A lysine on a helix of the bacterial protein TnpA stands out at this site, its positive charge set beside a hydrophobic patch, and the starting nanobody meets it with acidic and aromatic side chains.

TnpA target: MAILINLLTALLFHCSPNPFIAVRVLGLRQGGISEETQNDSCEKILAPTEWKLLWVKLEGKPLPSQTPTLKWACLKLAKLGRWYDSKRTGRPGWVVMWDGWFRLQDMVEGYLVMKSLDQEI

Starting nanobody: EVQLVESGGGVVQPGGSLRLSCAASGFTDFGLFSYWYRQAAGIERELIASIFGGGTTQYVDSVKGRFTISRDNSENTMYLQMNSLRAEDTGLYYCATDILTRDYDEEVWGQGTLVTVSS

In silico complex, binder last:
Amino acid sequence: MAILINLLTALLFHCSPNPFIAVRVLGLRQGGISEETQNDSCEKILAPTEWKLLWVKLEGKPLPSQTPTLKWACLKLAKLGRWYDSKRTGRPGWVVMWDGWFRLQDMVEGYLVMKSLDQEI
Amino acid sequence: EVQLVESGGGVVQPGGSLRLSCAASGFTDFGLFSYWYRQAAGIERELIASIFGGGTTQYVDSVKGRFTISRDNSENTMYLQMNSLRAEDTGLYYCATDILTRDYDEEVWGQGTLVTVSS
Repeated sequence: MAILINLLTALLFHCSPNPFIAVRVLGLRQGGISEETQNDSCEKILAPTEWKLLWVKLEGKPLPSQTPTLKWACLKLAKLGRWYDSKRTGRPGWVVMWDGWFRLQDMVEGYLVMKSLDQEI
Repeated sequence: EVQLVESGGGVVQPGGSLRLSCAASGFTDFGLFSYWYRQAAGIERELIASIFGGGTTQYVDSVKGRFTISRDNSENTMYLQMNSLRAEDTGLYYCATDILTRDYDEEVWGQGTLVTVSS
């Protein structure tokens, strides 16, 4: 499984204008579950707007003064992907990470679409 | 290229009001997220107010009910109306915004405007 994911990531780098998406999702999950990296800034992987949209969607409080961690980003992206940690492992699976990722990108795309309509008026 | 310039800072008595302005140049509108931060001497910069693309606002508890963030995209300007000012509101106030395009997502900051609340 890990070898196949790595091969798919390499192929996406060569064949797609979006090869970095697979690397970013891999980095979020692996970085967020690793004790060595989980406290790093989530901006290692997420753009400013991406983590702020994720925060606004899932937190019931104002934006934080400091950038959240990779652990936070991993768990909340999974939550956006409708992760329900029934076994309490604290380790989201790849399916929920990808589902969360595309829902987050849909939020970004929604803003960009609305912005372009305002500029055309 | 993209610049934010704050203005409207000054000296005011406790209980007074000030309106800060943040003028943007080099782009057509503020981004999805726009902010006011403040920094008191010797303290880390603090996010105090946010305004989102749809007009929704958020505030930290210490300013809620006293400060109002707004923006006027036709004037390319964001504002912070500060009422019922207290001595602890003294500090350097920065505006910031996220600029998002299909190829670009980055935070842009102003240089700050000083607010002093003293009797």

Every structure here, and every gain, loss or lack of change, is a computational estimate rather than a measurement. Numbering is sequential along each chain, not by an antibody scheme.

The lysine is target K52. It forms salt bridges with binder D98 and E107 in CDR3 and a hydrogen bond with binder Y35 in CDR1. Nearby, binder L32 and F33 cover target L53, V56, L63 and Y111, while binder E44, L47 and Q58 follow the target loop from P62 to Q66. Each mutant is made from, and compared with, the parent sequence, meaning the best design so far.

The first mutant combines G31W in CDR1, S50E in CDR2 and E107I. Binder G31 and S50 only graze target Y111 and L63, respectively, whereas E107 pairs with target K52. The calculation strongly disfavors it. No reliable complex emerges, so any reason is an inference, but isoleucine cannot keep the salt bridge, and the other substitutions bring bulk or charge to the hydrophobic patch.

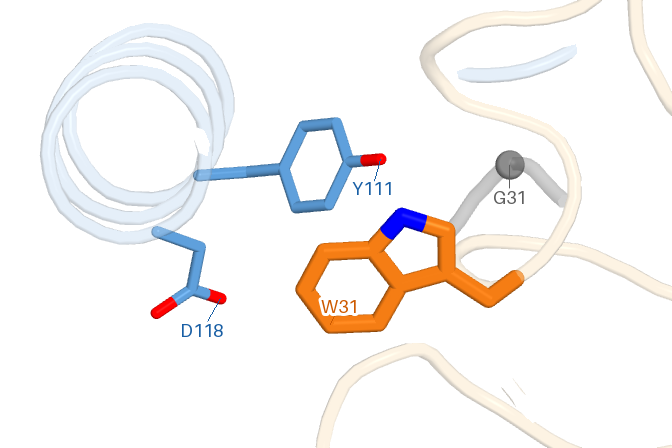
G31W overlaid on the parent pose near target Y111 and D118, with the old side chain gray, the new one orange and target residues blue. Here and below, any dashes link polar atoms that lie close in one sampled model; the text follows the consensus of the predictions, so the two can differ.

Next come T56R, D98F and L100A. Binder T56 in CDR2 has no stable contact, D98 pairs with target K52, and L100 in CDR3 rests against target T49, V108, Y111 and L112. The predicted loss is large, and the nanobody cannot be placed with confidence. Removing a charge partner while shrinking a well-packed side chain may leave CDR3 poorly anchored.

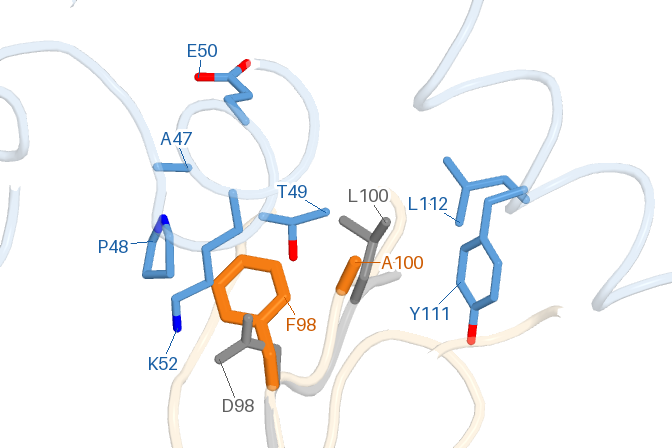
L100A and D98F overlaid on the parent pose, with target T49, K52, Y111 and L112.

F33Y, L100H and D105H again alter binder L100, along with F33, which lies against target K52, L53, V56 and L63, and CDR3's D105, which hydrogen-bonds to the backbone and side chain of target T49. Together they are predicted to diminish binding sharply. The pose is uncertain, but a hydroxyl may suit F33's greasy surroundings poorly, and histidine is an unlikely mimic of aspartate.

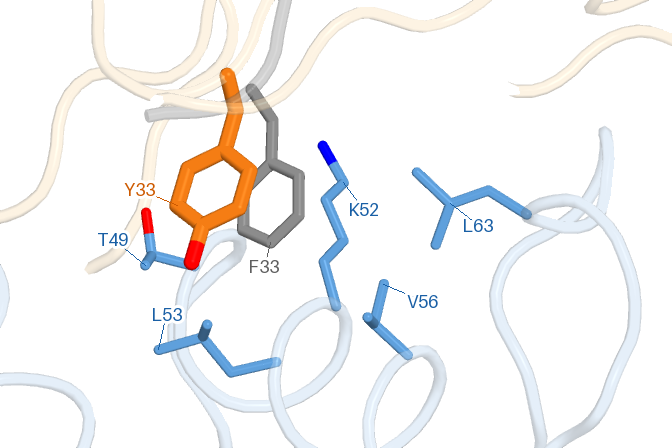
F33Y overlaid on the parent pose among target K52, L53, V56 and L63.

S50T, L100T and E106Y change the same leucine and two peripheral binder residues: S50, which brushes target L63, and E106 in CDR3, which brushes target P48. The predicted effect is positive, and this becomes the parent sequence.

Binder T100 now hydrogen-bonds to target T49, still packs against T49 and Y111, and keeps the position's backbone hydrogen bond to target K115. Binder T50 and Y106 remain marginal. Elsewhere, binder F52 loses its packing with target L63, and binder E107 settles against target P48, near the like charge of target E43. Threonine offers both a methyl and a hydroxyl to a partly polar surface, a plausible source of the gain, although no mutant isolates it.

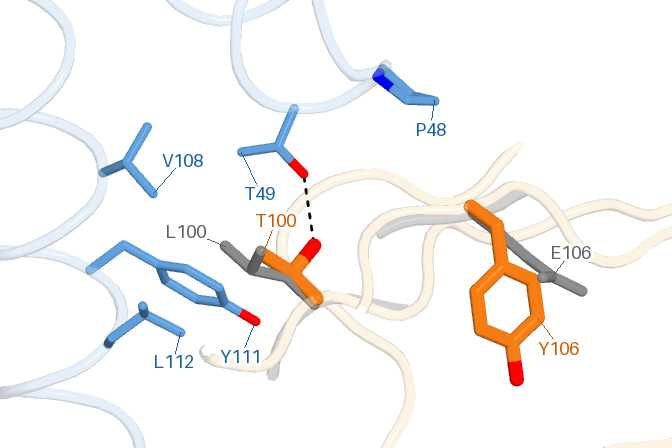
L100T and E106Y with target P48, T49, V108, Y111 and L112.

On this new background, F52Y, D98P and D105K replace a CDR2 ring lying on target V56 and the aspartates that engage target K52 and T49. The calculation gives a large loss and no dependable pose. Proline removes a salt bridge and may distort CDR3, while lysine's side chain cannot accept hydrogen bonds from target T49.

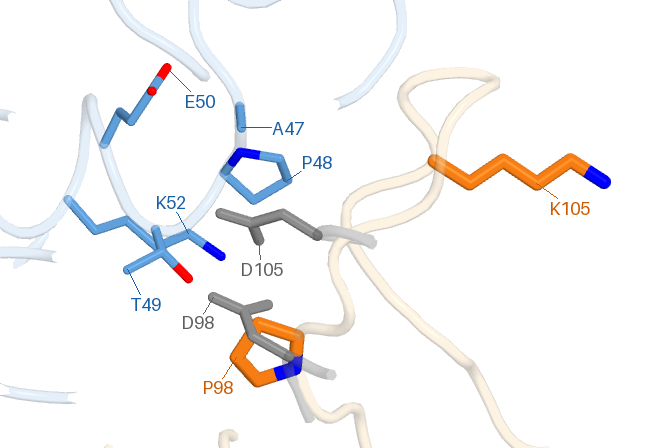
D105K and D98P overlaid on the parent pose beside target A47 to E50 and K52.

Another mutant joins F52Y to L32N and Y35W. Binder L32 sits against target L53 and Y111, and binder Y35 both touches and hydrogen-bonds to target K52. It is heavily disfavored by the calculation, which settles on no clear arrangement. Asparagine is probably too polar for the leucine's place, and tryptophan may crowd the lysine.

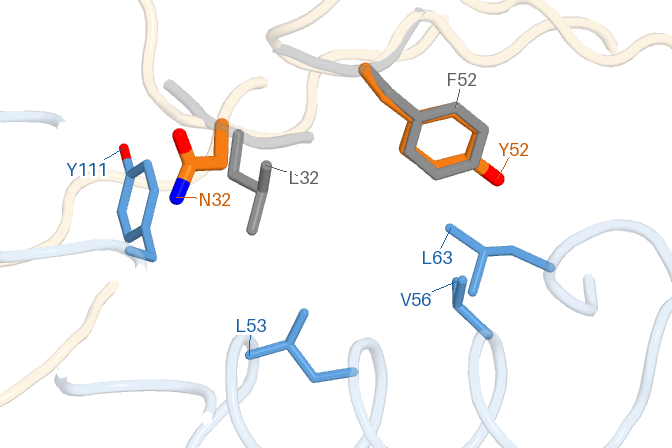
L32N and F52Y overlaid on the parent pose, with target L53, V56, L63 and Y111.

Of G55D, T100A and D103Y, only T100A changes a steady contact, the threonine against target T49 and Y111; binder G55 in CDR2 and D103 in CDR3 have none. The predicted effect is strongly negative, with no trustworthy contacts to inspect. Alanine lacks the hydroxyl that reaches target T49, though the other substitutions could also disturb loop shape.

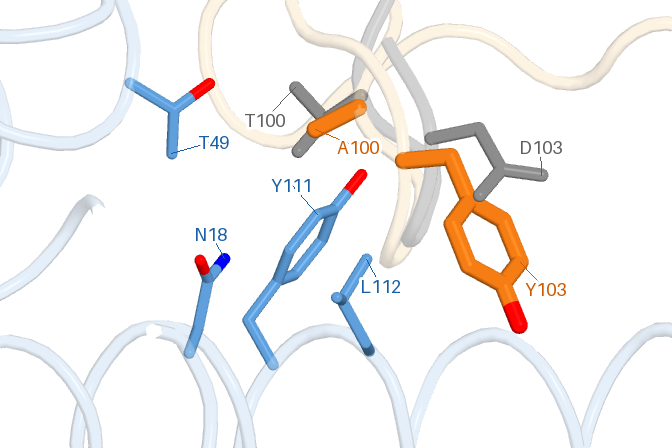
T100A and D103Y with target N18, T49, Y111 and L112.

T100A and D103Y then appear with Y106P, which replaces a binder tyrosine just skimming target P48. Predicted binding falls steeply, and the placement is unreliable. The shared pair of substitutions is a natural suspect, but proline may add a backbone strain of its own.

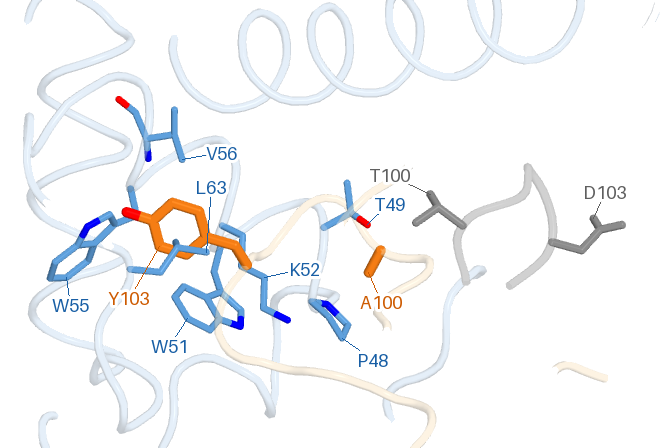
T100A and D103Y overlaid on the parent pose, with target residues including P48, T49 and K52.

G31T, L32N and R102K alter the CDR1 residues beside target Y111 and the CDR3 arginine that forms a salt bridge with target E109. A large loss is predicted, without a convincing complex. Lysine keeps the charge but has less reach than arginine, and weaker hydrophobic packing at binder position 32 could matter as much.

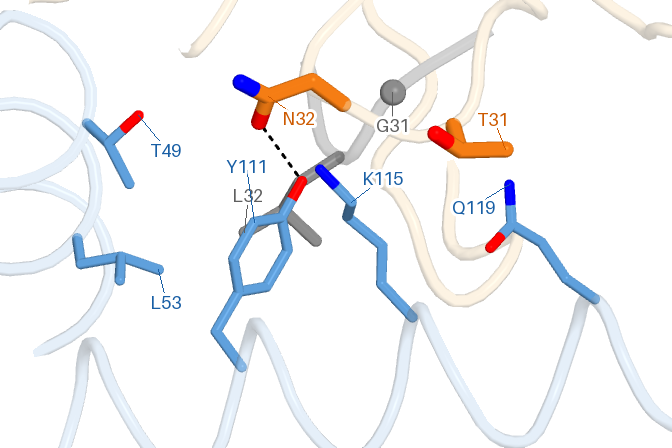
L32N and G31T near target T49, L53, Y111 and K115.

With T100A, D103Y and D105S, the binder threonine and aspartate that hydrogen-bond to target T49 change together; D105 also lies against target A47 and P48. The calculation strongly disfavors the set and leaves its contacts unresolved. Target T49 is near the start of a helix, where exposed backbone amides generally welcome a carboxylate, so a short, neutral serine may be a poor replacement.

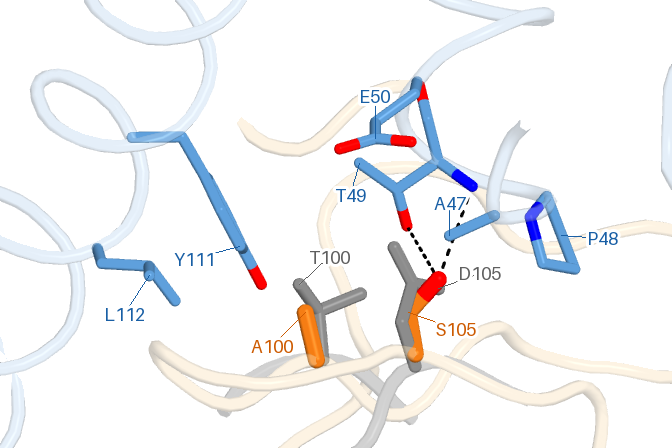
D105S and T100A with target A47 to E50, Y111 and L112.

L32F, T100A and D105M change those same partners of target T49, plus the binder leucine on target L53 and Y111. This mutant is predicted to diminish binding greatly. No pose is secure, but neither alanine nor methionine can reproduce the polar contacts, which makes the phenylalanine hard to judge.

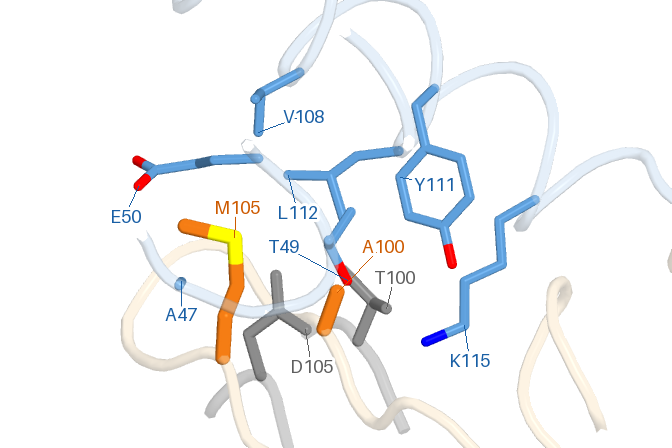
D105M and T100A with target A47, T49, E50, V108 and Y111.

L32Y, Y35W and R102M act on the binder's contacts with target L53 and Y111, with K52, and with E109, respectively. The predicted effect is negative by a wide margin, and the binding mode is undefined. Methionine gives up the salt bridge, and the larger rings may not fit between CDR1 and the target.

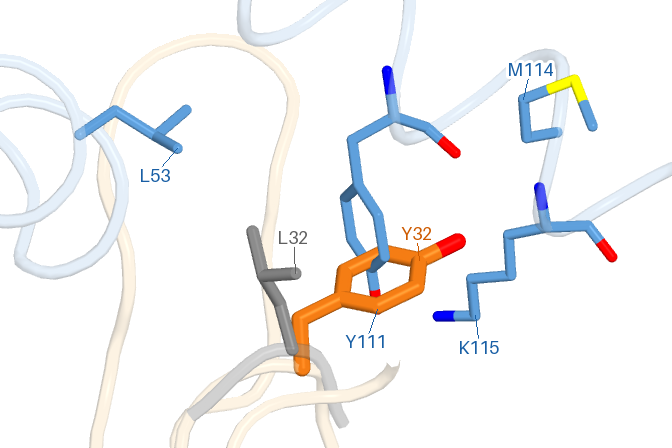
L32Y overlaid on the parent pose beside target L53, Y111, M114 and K115.

In F52V, Y104L and D105M, the outgoing residues are the ring on target V56, a CDR3 tyrosine with no lasting contact, and the aspartate at target T49. The result is a large predicted loss.

Here the contacts can be read. Binder V52 and L104 have no steady partner, while M105 lies against target A47, E50 and V108 without the hydrogen bonds to T49. Binder T100 trades packing on target T49 for L112, and framework L47 lets go of target S65. Nonpolar contact at binder position 105 seems not to replace the polar anchor, although shrinking F52 may contribute too.

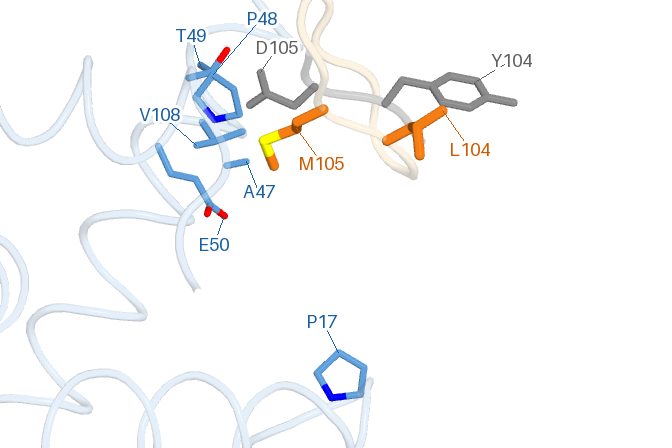
D105M and Y104L with target P17, A47 to E50 and V108.

Y35W, F52D and E107D change the binder tyrosine and glutamate that engage target K52, together with the phenylalanine on target V56. The calculation disfavors them severely and finds no credible pose. An aspartate at binder position 107 may fall short of the lysine, while one at position 52 would put charge beside hydrophobic surface.

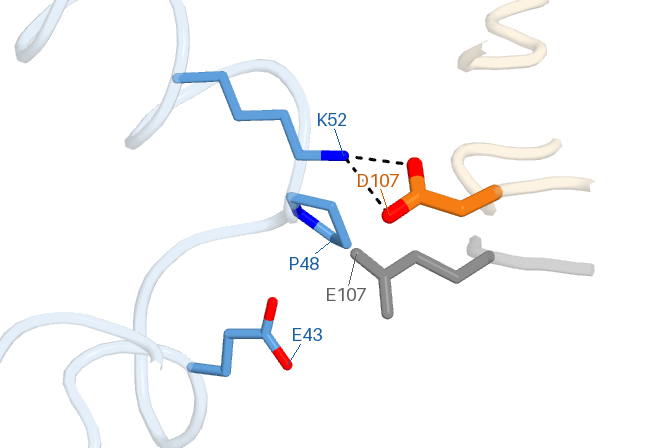
E107D with target E43, P48 and K52.

G31S, L32F and D105S combine changes in the CDR1 stretch facing target Y111 with one at the aspartate holding target T49. Predicted binding is much diminished, and the geometry is in doubt. Binder T100 is intact, so its hydroxyl apparently cannot offset losing the carboxylate, reshaping CDR1, or both.

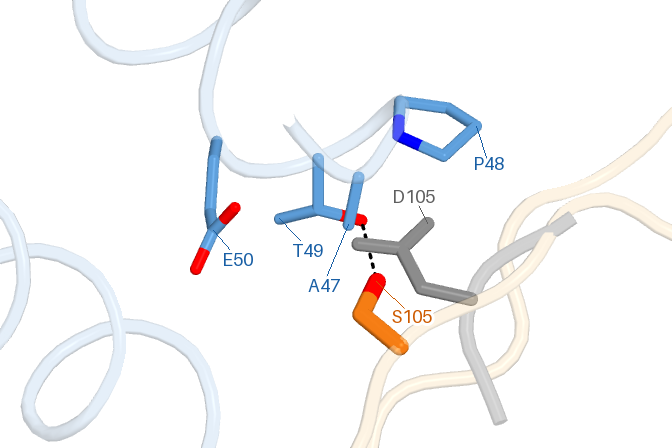
D105S beside target A47, P48, T49 and E50.

Y59V, T101L and D103S lie at the rim. Binder Y59 in CDR2 grazes target P62, T101 in CDR3 grazes target L112 and K115, and D103 has no regular partner. The predicted loss is large, with no well-defined complex. Such slight contacts do not explain the result.

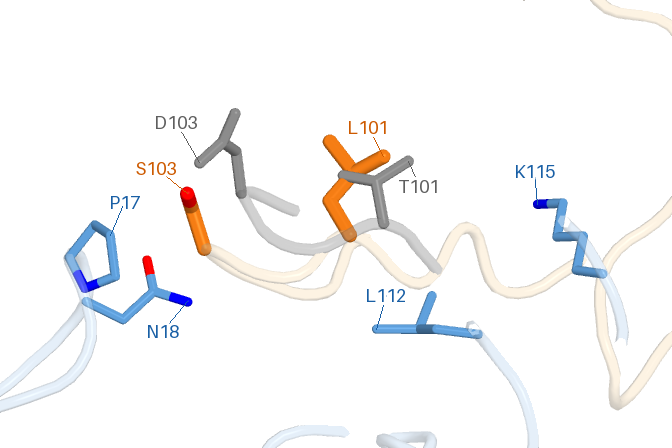
T101L and D103S with target P17, N18, L112 and K115.

D98S, Y104K and D105Y replace the aspartates facing target K52 and T49 and the unengaged binder Y104. The predicted effect is strongly negative. With no firm pose, I can only infer that a less acidic CDR3, now carrying a lysine, complements target K52 and the helix start poorly.

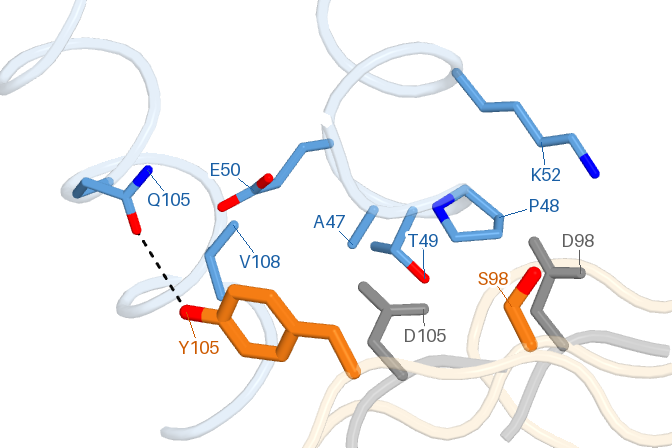
D105Y and D98S with target A47 to E50, K52 and V108.

Y35G, F52Y and I99L change the binder tyrosine hydrogen-bonded to target K52, the phenylalanine on target V56, and a CDR3 isoleucine without stable contact. This mutant is favored by the calculation and becomes the parent sequence.

Binder G35 and L99 make no steady contact, and Y52 only brushes target V56 and L63. Target Q66 now hydrogen-bonds to the backbone of binder R45 instead of to binder E44. Binder Q58 loses its hydrogen bond to target L63, and binder D105 its packing on target P48. These contacts do not readily explain the gain. They do suggest that the Y35 hydrogen bond is dispensable, so any harm from Y35W more likely comes from bulk. F52Y, present in two disfavored mutants, is tolerated in this company.

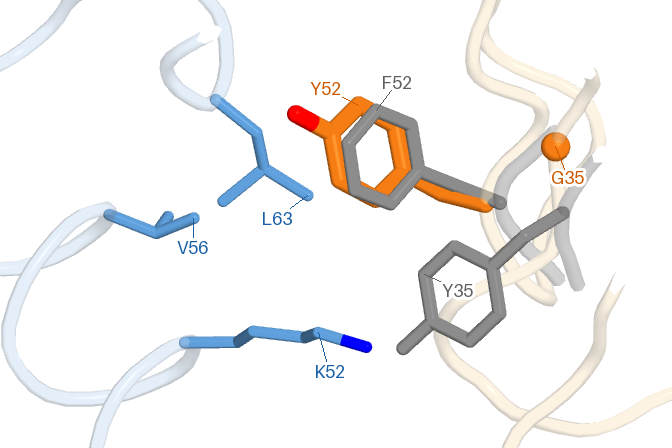
F52Y and Y35G with target K52, V56 and L63.

That mutant is the best design overall, carrying Y35G, S50T, F52Y, I99L, L100T and E106Y. Its predicted gain over the start is large, though confidence in the modelled interface is moderate.

Final nanobody: EVQLVESGGGVVQPGGSLRLSCAASGFTDFGLFSGWYRQAAGIERELIATIYGGGTTQYVDSVKGRFTISRDNSENTMYLQMNSLRAEDTGLYYCATDLTTRDYDYEVWGQGTLVTVSS

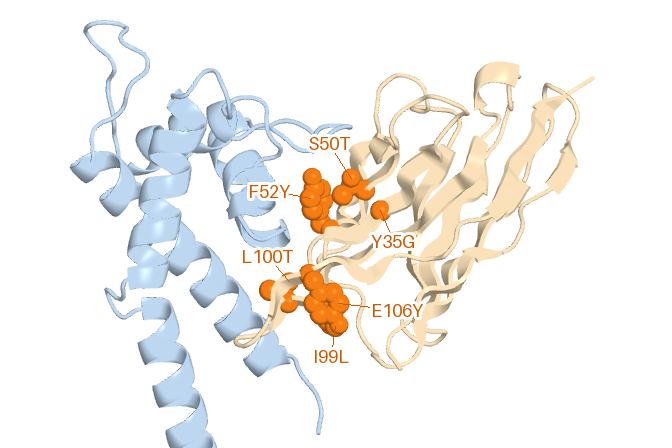
The final complex, with the target pale blue, the binder pale orange and side chains that differ from the start as orange spheres.

The predictions favor a binder whose CDR3 matches the target's polar groups: acidic D98 and E107 for target K52, R102 for target E109, and D105 with a small, hydroxyl-bearing T100 for target T49. They also favor keeping hydrophobic cover, with binder L32 on target L53 and Y111, F33 on target K52, L53, V56 and L63, and framework L47, never varied, on target L63 and S65. Binder position 35 can do without a side chain, and position 52 is aromatic in every favored design.

Mutants are disfavored when they replace those charged CDR3 residues, even conservatively, put alanine or histidine at binder position 100, make position 32 polar or aromatic, or put tryptophan at position 35. Because substitutions always come in groups, these are patterns across mutants rather than isolated effects. The most repeated is at binder D105, where every replacement tried accompanies a large predicted loss.